# Shaping a nanobody against TusB

TusB is a small subunit of a bacterial sulfurtransferase complex.

Target sequence: MAVLNPNIAGGEVQKKIAVLVRERQSEALRMSLGLILVDDLVDVYVLDRKLQAAGETALHLETLKEMDVQVRTNCRENEGMEYLPADAIALSLPRYDHILAY

Starting nanobody: QVQLQESGGGLVQAGGSLRLSCAASGRIDSVSNMGWYRQAPGKEREFVATILLEGFTLYADSVKGRFTISRDNAKNTVYLQMNSLKPEDTAVYYCAAVPAQDVDSEDPDDEAIYWGQGTQVTVSS

Predicted starting complex, target first:
């Protein structure tokens, strides 16, 4: 909530977006940053595998964390992320306006 | 309201296959994702698989690579193809549908999940 932008002006509505990160990890994180820059609310889910946090991917992940973006994972090997089991993630997904799967 | 009807359960030998079906009826336009849960005697209900309208799938680790969830939107039916079955897959399998409701609630436990009646799968060794 603290990182959300509640400002709705002139009929604009913030979109709540889930970005699912599985295969195309760098592209997914870059998209997440882009969505934040246009004032959408973004939650990031790193699914089923360890994030290969090197180079560009590591930079994007650190930037997302500095912006207080929620980054969650069903893969316990992803240190520094909130762990959620697969069923909790599945139950959360319907709450988003859009889901972008990478 | 959404009504869910499972079918396809039965007895099968270890290593065998079964295909479960779940047909949805009623206010199906209010459903976001559908999936499967299972419950063995004396154990808690556990997640098996889910599929979104867009076709994205998510599986429990215990079934990944052996089970496949799919959806026929024209028939409002979800399938669970279960291959390489093991005795530990023995359970009552429940179809579940999660509504596409706006979740302004601060308590996600307020979500209503629609459940089917369940279908028994028994895997003999």
């Amino acid at each position: 909530m603290a990182v959300l932008n509640p400002n709705i002006a002139g009929g604009e509505v913030q979109k709540k977006i889930a970005v699912l990160v599985r295969e195309r990890q760098s592209e997914a994180l870059r998209m997440s940053l882009g969505l934040i820059l246009v004032d959408d609310l973004v939650d990031v889910y790193v699914l089923d595998r360890k994030l290969q946090a090197a180079g560009e991917t590591a930079l994007h992940l650190e930037t997302l964390k500095e912006m207080d973006v929620q980054v969650r994972t069903n893969c316990r090997e992803n240190e520094g992320m909130e762990y959620l089991p697969a069923d909790a993630i599945a139950l959360s997904l319907p709450r988003y306006d859009h889901i972008l799967a990478y | 309201q959404v009504q869910l009807q499972e079918s396809g359960g039965g007895l099968v030998q270890a290593g065998g296959s079964l295909r479960l079906s779940c047909a949805a009826s009623g206010r199906i336009d209010s459903v976001s994702n559908m999936g499967w849960y299972r419950q063995a005697p004396g154990k808690e209900r556990e997640f098996v698989a889910t599929i979104l309208l867009e076709g994205f799938t998510l599986y429990a680790d215990s079934v990944k690579g052996r089970f496949t969830i799919s959806r026929d939107n024209a028939k409002n039916t979800v399938y669970l193809q279960m291959n390489s079955l093991k005795p530990e897959d023995t359970a009552v399998y429940y179809c579940a549908a999660v509504p596409a409701q706006d979740v302004d609630s601060e308590d996600p436990d307020d979500e209503a999940i629609y459940w089917g009646q369940g279908t028994q799968v028994t895997v003999s060794s």

The site on TusB spans a helical stretch from Ala86 to Arg95, a loop at Tyr96 and Asp97, and strand residues including Leu20, Leu47, Ile99 and Ala101, with Arg22 and Asp48 in adjoining loops.

Every structure and binding verdict here comes from computation, not measurement. Each trial changes the incumbent, the best design so far, and its changes carry forward only if it takes over. Changed residues are always the nanobody's, and their contact partners are TusB's. Numbering is sequential along each chain, not an antibody scheme.

## The binding loops and the target's helical face

Problem: Val31 in CDR1 has no steady contact with TusB. Is changing it to Asn deleterious to predicted binding?

Solution: Yes, severely. The variant cannot be placed confidently on the target, and the starting design stays. The contacts do not explain the loss.

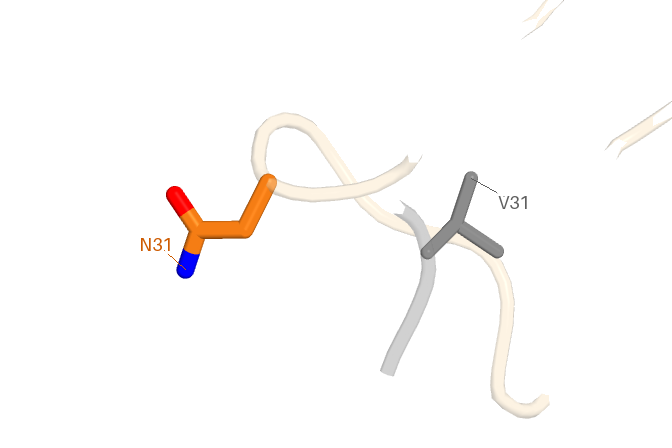
Val31 to Asn on the earlier pose, with the old side chain gray, the new one orange, and no target residue (blue elsewhere) near enough to draw. The close-ups each come from a single predicted structure, whose polar contacts are dashed; only those that persist from model to model count as bonds in the text.

Problem: Phe56 to Gln comes with Tyr59 to Met, Val103 to Ile and Glu111 to Gln. Phe56 rests against target Leu20, Arg22, Leu47 and Ala101; Tyr59 grazes Ala86, Glu111 grazes Arg95, and Val103 has no regular partner. Does modelled binding get worse or better?

Solution: Much worse, most likely, with no reliable pose. Removing an aromatic ring from a largely nonpolar patch is a plausible cause, though it is not tested alone.

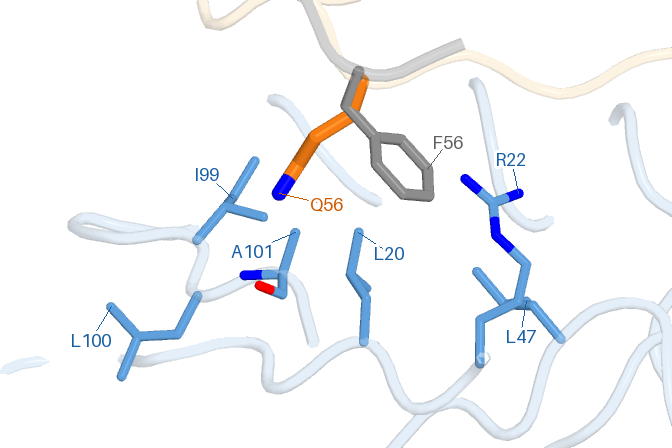
Phe56 to Gln on the earlier pose, near target Leu20, Arg22, Leu47 and Ala101.

Problem: Asn33 in CDR1 hydrogen-bonds to the backbone of target Ala90. Does predicted binding survive a change to Leu intact?

Solution: Yes, and it improves, giving a new incumbent. Leu33 only brushes Leu93, while the nanobody's Gln101 settles against Pro94. A nonpolar side chain may suit this greasy stretch well enough to outweigh the lost bond.

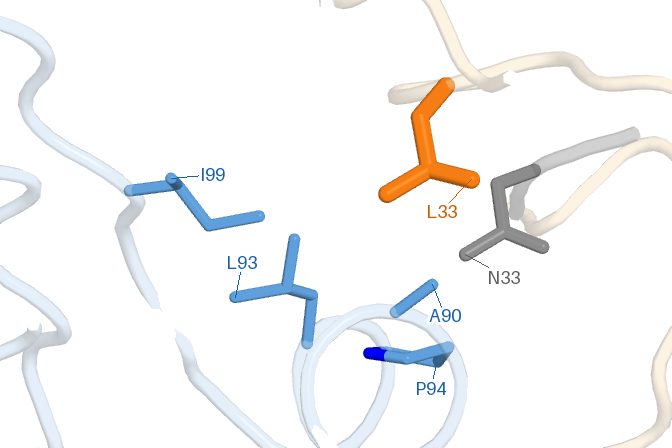
Asn33 to Leu beside target Ala90, Leu93, Pro94 and Ile99.

Problem: Tyr59 in CDR2 skims target Ala86, and Val103 in CDR3 lacks a steady partner. Which way does changing both to Leu shift predicted affinity?

Solution: Neither way appreciably, so the incumbent stays. Leu59 still skims Ala86 and Leu103 just reaches Arg95, probably too lightly to matter.

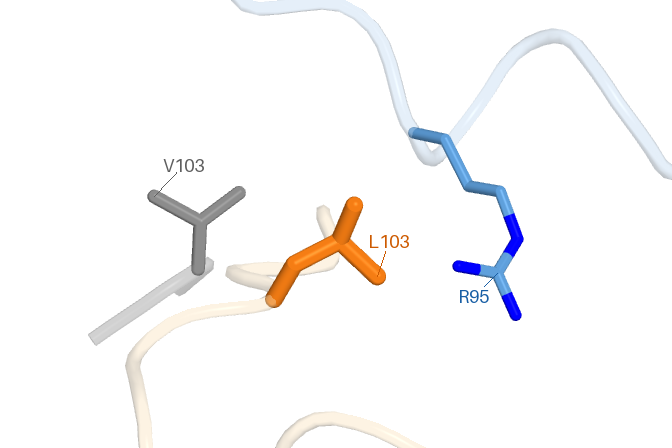
Val103 to Leu near target Arg95, with the old binder overlaid on the new pose.

Problem: Leu33 lightly touches target Leu93, and the backbone of Thr57 hydrogen-bonds to Arg22. Is Leu33 to Phe with Thr57 to Ser deleterious to computed binding?

Solution: Yes, and both are dropped. Phe33 lies against Leu93 and Pro94, and Ser57 keeps the bond. More contact need not mean a better fit: the ring may be too bulky, or Ser may support the local backbone less well.

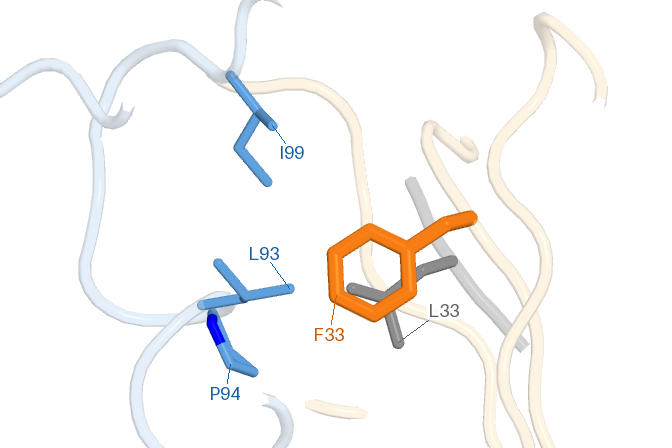
Leu33 to Phe beside target Leu93, Pro94 and Ile99.

## CDR3 around target Pro94 and Arg95

Problem: This trial combines Glu54 to Ala, Tyr59 to Trp, Gln101 to Ile and Val103 to Tyr. Glu54 grazes target Ile99, Tyr59 grazes Ala86, Gln101 leans on Pro94 and Arg95, and Val103 has no lasting contact. Is binding expected to get worse or better?

Solution: Worse, most likely. Ala54 loses its contact, Trp59 and Ile101 keep the old partners, and Tyr103 finds none. The added nonpolar bulk seems to buy nothing, though no single change can be blamed.

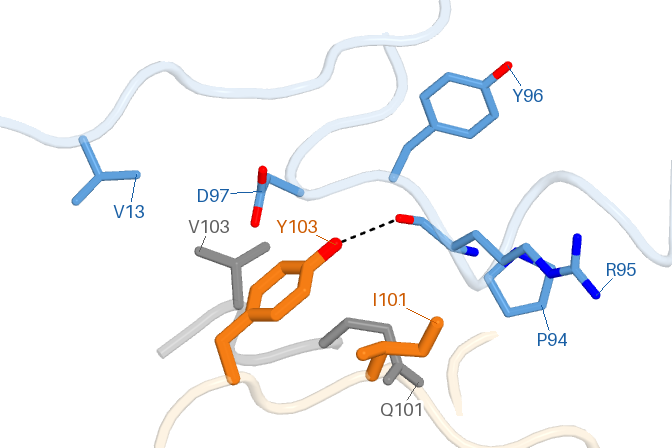
Gln101 to Ile and Val103 to Tyr, with target Val13 and Pro94 through Asp97.

Problem: Gln101, against target Pro94 and Arg95, becomes Trp, and the unengaged Val103 becomes Tyr. Does modelled binding survive intact?

Solution: No, it weakens sharply, and no dependable pose emerges. Two large rings may be hard to accommodate in this part of CDR3.

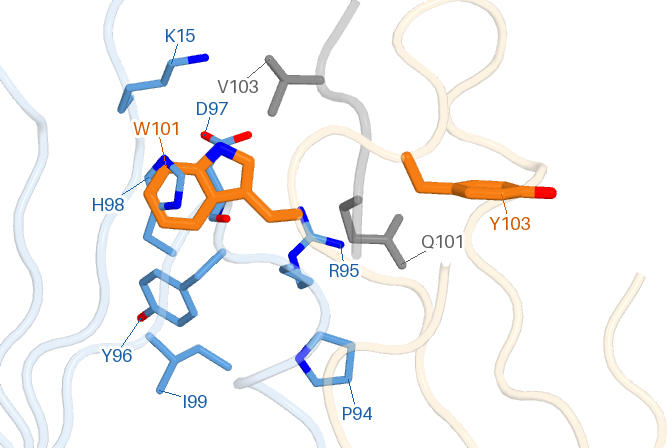
Gln101 to Trp and Val103 to Tyr on the earlier pose, with target Lys15 and Pro94 through Ile99.

Problem: Val103, still without a steady partner, changes alone to Ser. In which direction does predicted affinity move?

Solution: Neither; it is likely unchanged, and Val stays. Ser103 barely reaches target Asp97, suggesting a position on the fringe of the interface.

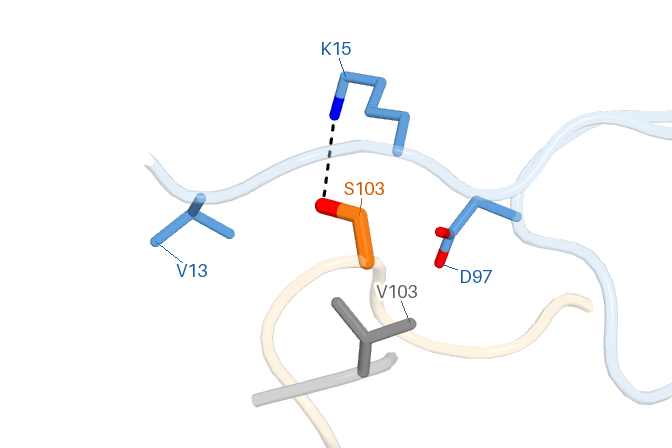
Val103 to Ser near target Val13, Lys15 and Asp97.

Problem: The same Val103 to Ser change is paired with Asp104 to Glu, where Asp104 brushes target Val13. Is the pair deleterious to predicted binding?

Solution: No, it is about neutral, and the incumbent remains. Neither new residue holds a contact, so the touch on Val13 seems dispensable.

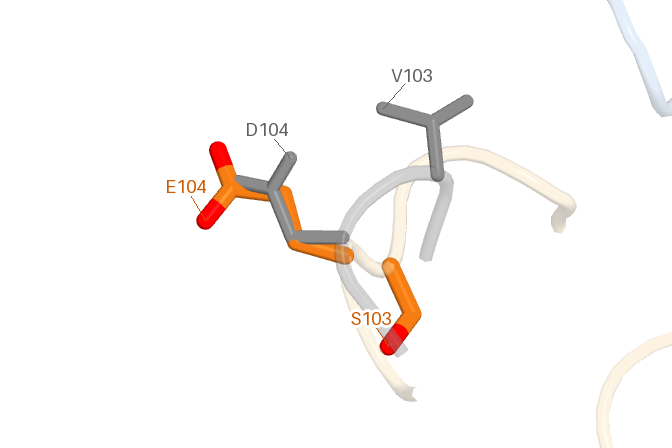
Val103 to Ser and Asp104 to Glu, overlaid on the new pose, with no target residue near enough to draw.

## CDR2, CDR3 and the target's strands

Problem: Glu54, which grazes target Ile99, becomes Gln, and Asp109, with no steady contact, becomes Leu. Does computed binding get worse or better?

Solution: Better, most likely, and both changes carry forward. Gln54 hydrogen-bonds to the backbone of Ile99, and Leu109 lies against Arg95. An amide can donate a hydrogen bond where a carboxylate cannot, and Leu can cover arginine's hydrocarbon stem. Either could explain the gain.

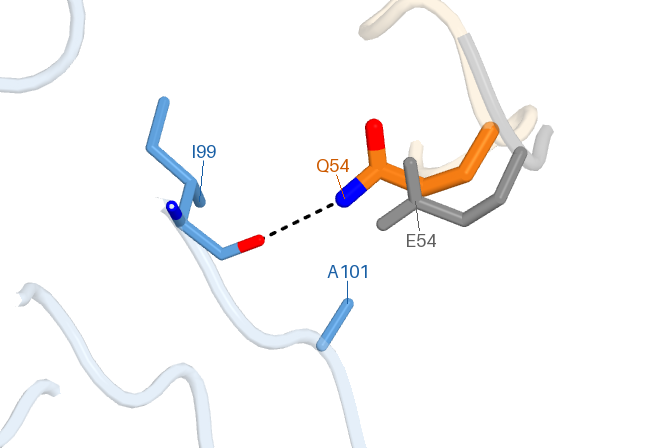
Glu54 to Gln beside target Ile99 and Ala101.

Problem: Thr57 bonds through its backbone to target Arg22, and Val98 sits against Pro94. Does predicted binding survive Thr57 to Ala with Val98 to Ile?

Solution: Yes, and it improves, making this the incumbent. Both contacts persist. A backbone bond does not require Thr's side chain, and the larger Ile may fit Pro94 more snugly, but their contributions cannot be separated.

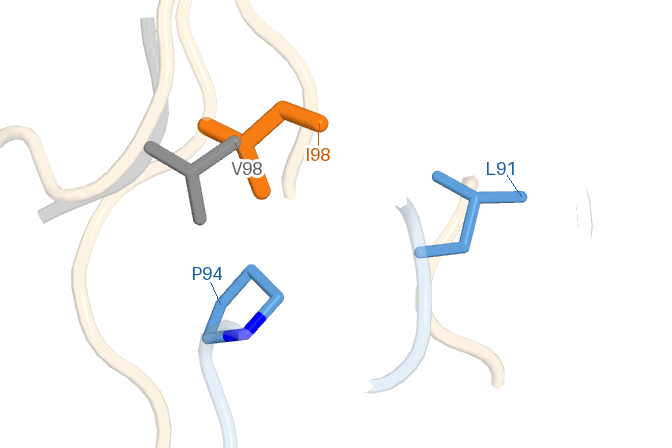
Val98 to Ile beside target Leu91 and Pro94.

Problem: The changes are Leu52 to Met, Phe56 to Gln, Gln101 to Glu and Ser105 to Pro. Leu52 contacts target Ile99, and Phe56 covers the patch around Leu20 and Leu47. Gln101 touches Pro94 and Arg95, bonding backbone to backbone with Pro94, while Ser105's backbone bonds to Arg95. Which way does predicted affinity shift?

Solution: Steeply downward, with no confident placement. Losing Phe56 is again suspect, but proline also constrains the backbone and removes its amide hydrogen, so several contacts may fail together.

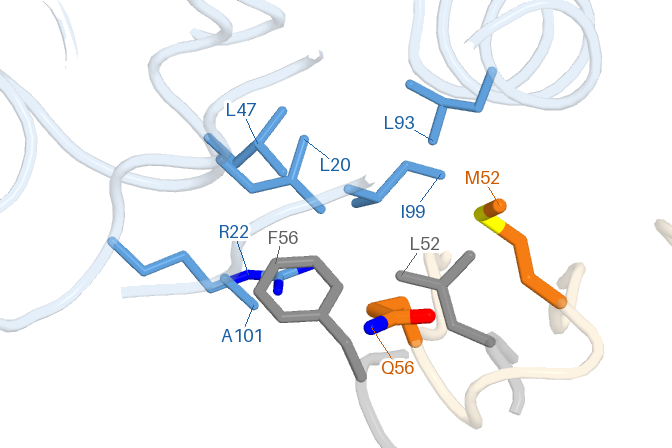
Phe56 to Gln and Leu52 to Met, with target Leu20, Arg22, Leu47, Leu93, Ile99 and Ala101.

## Across the target's loop, strands and helical face

Problem: Val31 has no steady partner, while Ser32 rests on target Pro94. Is Val31 to Asn with Ser32 to Asp deleterious to modelled binding?

Solution: No, it is roughly neutral, and neither is kept. Asn31 hydrogen-bonds to the backbone of Asp97, while Asp32 loses Pro94, so gain and loss may cancel. Given its poor showing in the starting design, Asn31 appears to depend on its surroundings.

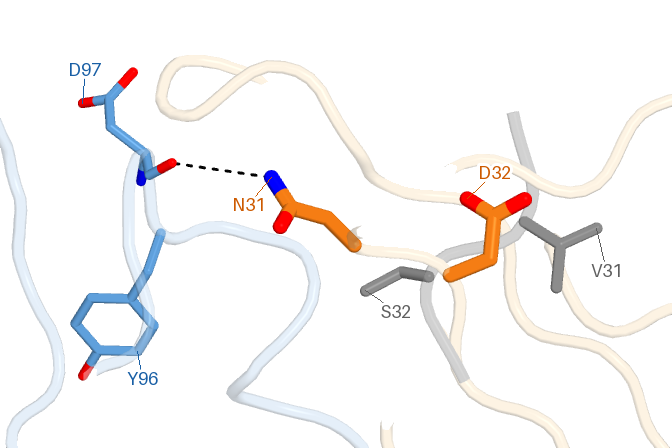
Val31 to Asn and Ser32 to Asp, overlaid on the new pose, near target Tyr96 and Asp97.

Problem: Ala57 to Ser joins Leu58 to Glu, Ala100 to Phe and Glu106 to Gln. Ala57's backbone bonds to target Arg22, Leu58 nestles against Ala86 and Ile89, Ala100 skims Pro94, and Glu106 skims Arg95. Is predicted binding worse or better?

Solution: Far worse, most likely, with no trustworthy pose. A charge facing nonpolar Ala86 and Ile89 could be costly, as could a ring crowding Pro94.

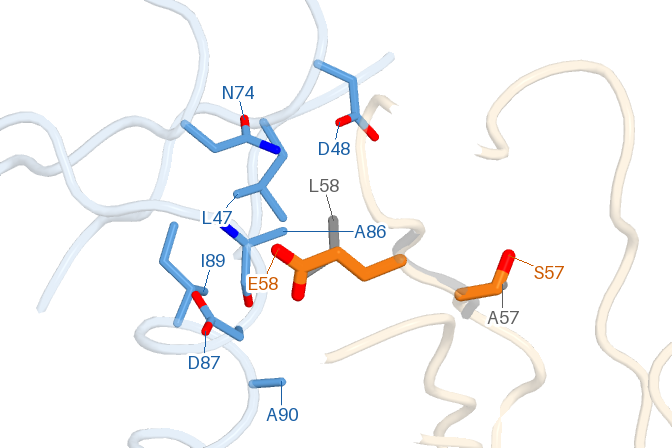
Leu58 to Glu and Ala57 to Ser on the earlier pose, near target Leu47, Asp48, Ala86 and Ile89.

Problem: Asp29, without a steady contact, becomes Ser. Gln54, which in this incumbent only brushes target Ile99 and Ala101, becomes Asp. Does computed binding survive intact?

Solution: No, it weakens greatly. Ser29 finds no partner, Asp54 grazes only Ala101, and the nanobody's Leu58 shifts from Ala86 and Ile89 to Ala90. A short acid is probably a poor match for the strand's backbone carbonyls, although Ser29 may contribute.

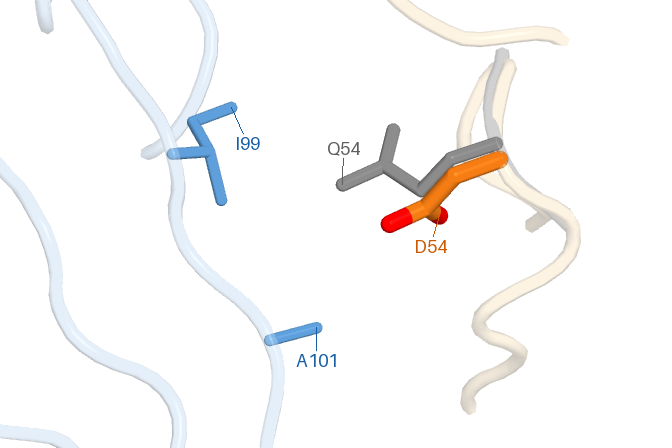
Gln54 to Asp beside target Ile99 and Ala101.

Problem: Val31 to Asn comes with Met34 to Leu, Pro99 to Thr and Glu111 to Val. Of the old residues, only Pro99 has even a light steady contact, with target Pro94. Where does predicted affinity go?

Solution: Upward, and all four enter the incumbent. Asn31 hydrogen-bonds to the backbones of Tyr96 and Asp97 and touches Ile99, while Val111 covers Leu91 and Pro94. Leu34 has no partner, and Thr99 still grazes Pro94.

Elsewhere, the nanobody's Leu33 gains contact with Leu93, Ile98 meets Leu91, and Asp110 forms a salt bridge with Arg95. Its Phe47 loses Ala90, Leu58 loses Ala86, and Gln101 loses the backbone bond to Pro94. The benefit plausibly comes from this broader resettling.

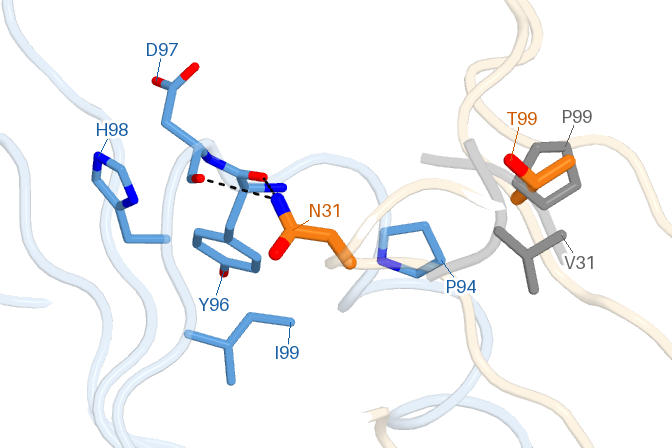
Val31 to Asn and Pro99 to Thr, overlaid on the new pose, with target Pro94 and Tyr96 through Ile99.

Problem: Leu33 now sits against target Ala90, Leu93 and Pro94, and Val111 against Leu91 and Pro94. Is Leu33 to Phe with Val111 to Ile deleterious to predicted binding?

Solution: Yes, strongly, so the incumbent stands. Phe33 trades Ala90 for Ile99, and Ile111 trades Leu91 for Arg95. The nanobody's Asn31 loses both its Asp97 bond and its Ile99 contact, suggesting that the ring displaces it, though Ile111 may share the blame.

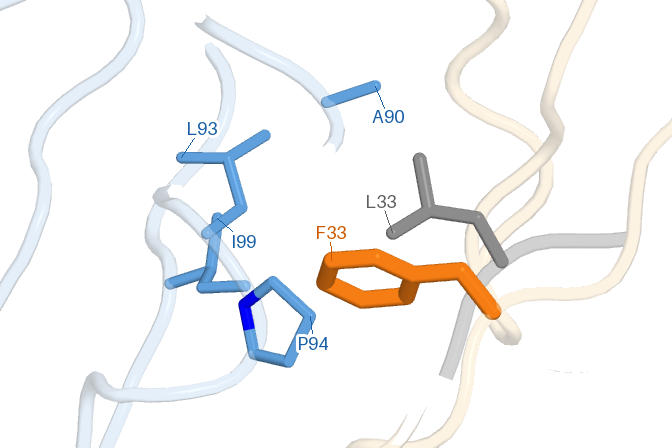
Leu33 to Phe beside target Ala90, Leu93, Pro94 and Ile99.

## The whole interface

The best design is predicted to bind far better than the start, with a confidently modelled interface. Its new residues are Asn31, Leu33, Leu34, Gln54, Ala57, Ile98, Thr99, Leu109 and Val111.

Final sequence: QVQLQESGGGLVQAGGSLRLSCAASGRIDSNSLLGWYRQAPGKEREFVATILLQGFALYADSVKGRFTISRDNAKNTVYLQMNSLKPEDTAVYYCAAITAQDVDSEDPLDVAIYWGQGTQVTVSS

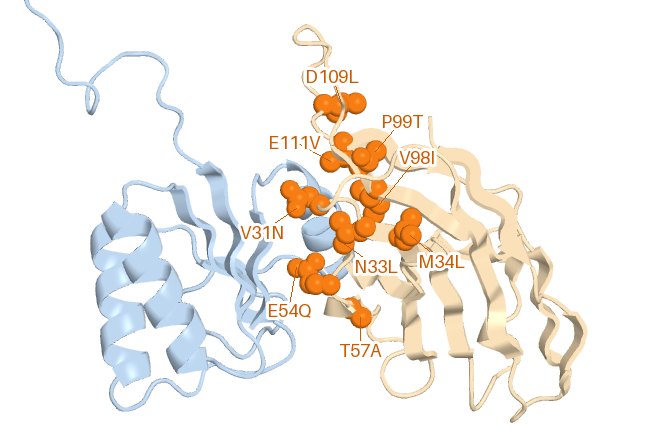
The final complex, with TusB pale blue, the nanobody pale orange, and side chains that differ from the start as orange spheres.

The predictions favor medium-sized aliphatic side chains on TusB's helical face. The nanobody's Leu33, Leu58, Ile98, Val111 and Ile113 together cover target Ile89, Ala90, Leu91, Leu93 and Pro94, supported by framework Phe47 and Thr50. Only Leu33 shows its benefit as a lone change.

On the strands, they favor an aromatic Phe56 over target Leu20 and Leu47, and Leu52 against Ile99. Amides at binder positions 31 and 54 suit the target's backbone, although Asn31 is favored only in some surroundings. Ala57 bonds to target Arg22 through its backbone, while binder Lys64 and Asp110 form salt bridges with Asp48 and Arg95.

The predictions disfavor designs with Phe at binder position 33, Gln at 56, acids at 54 or 58, or large rings at 100, 101 and 103. Each of these cautions is inferred from changes made in combination.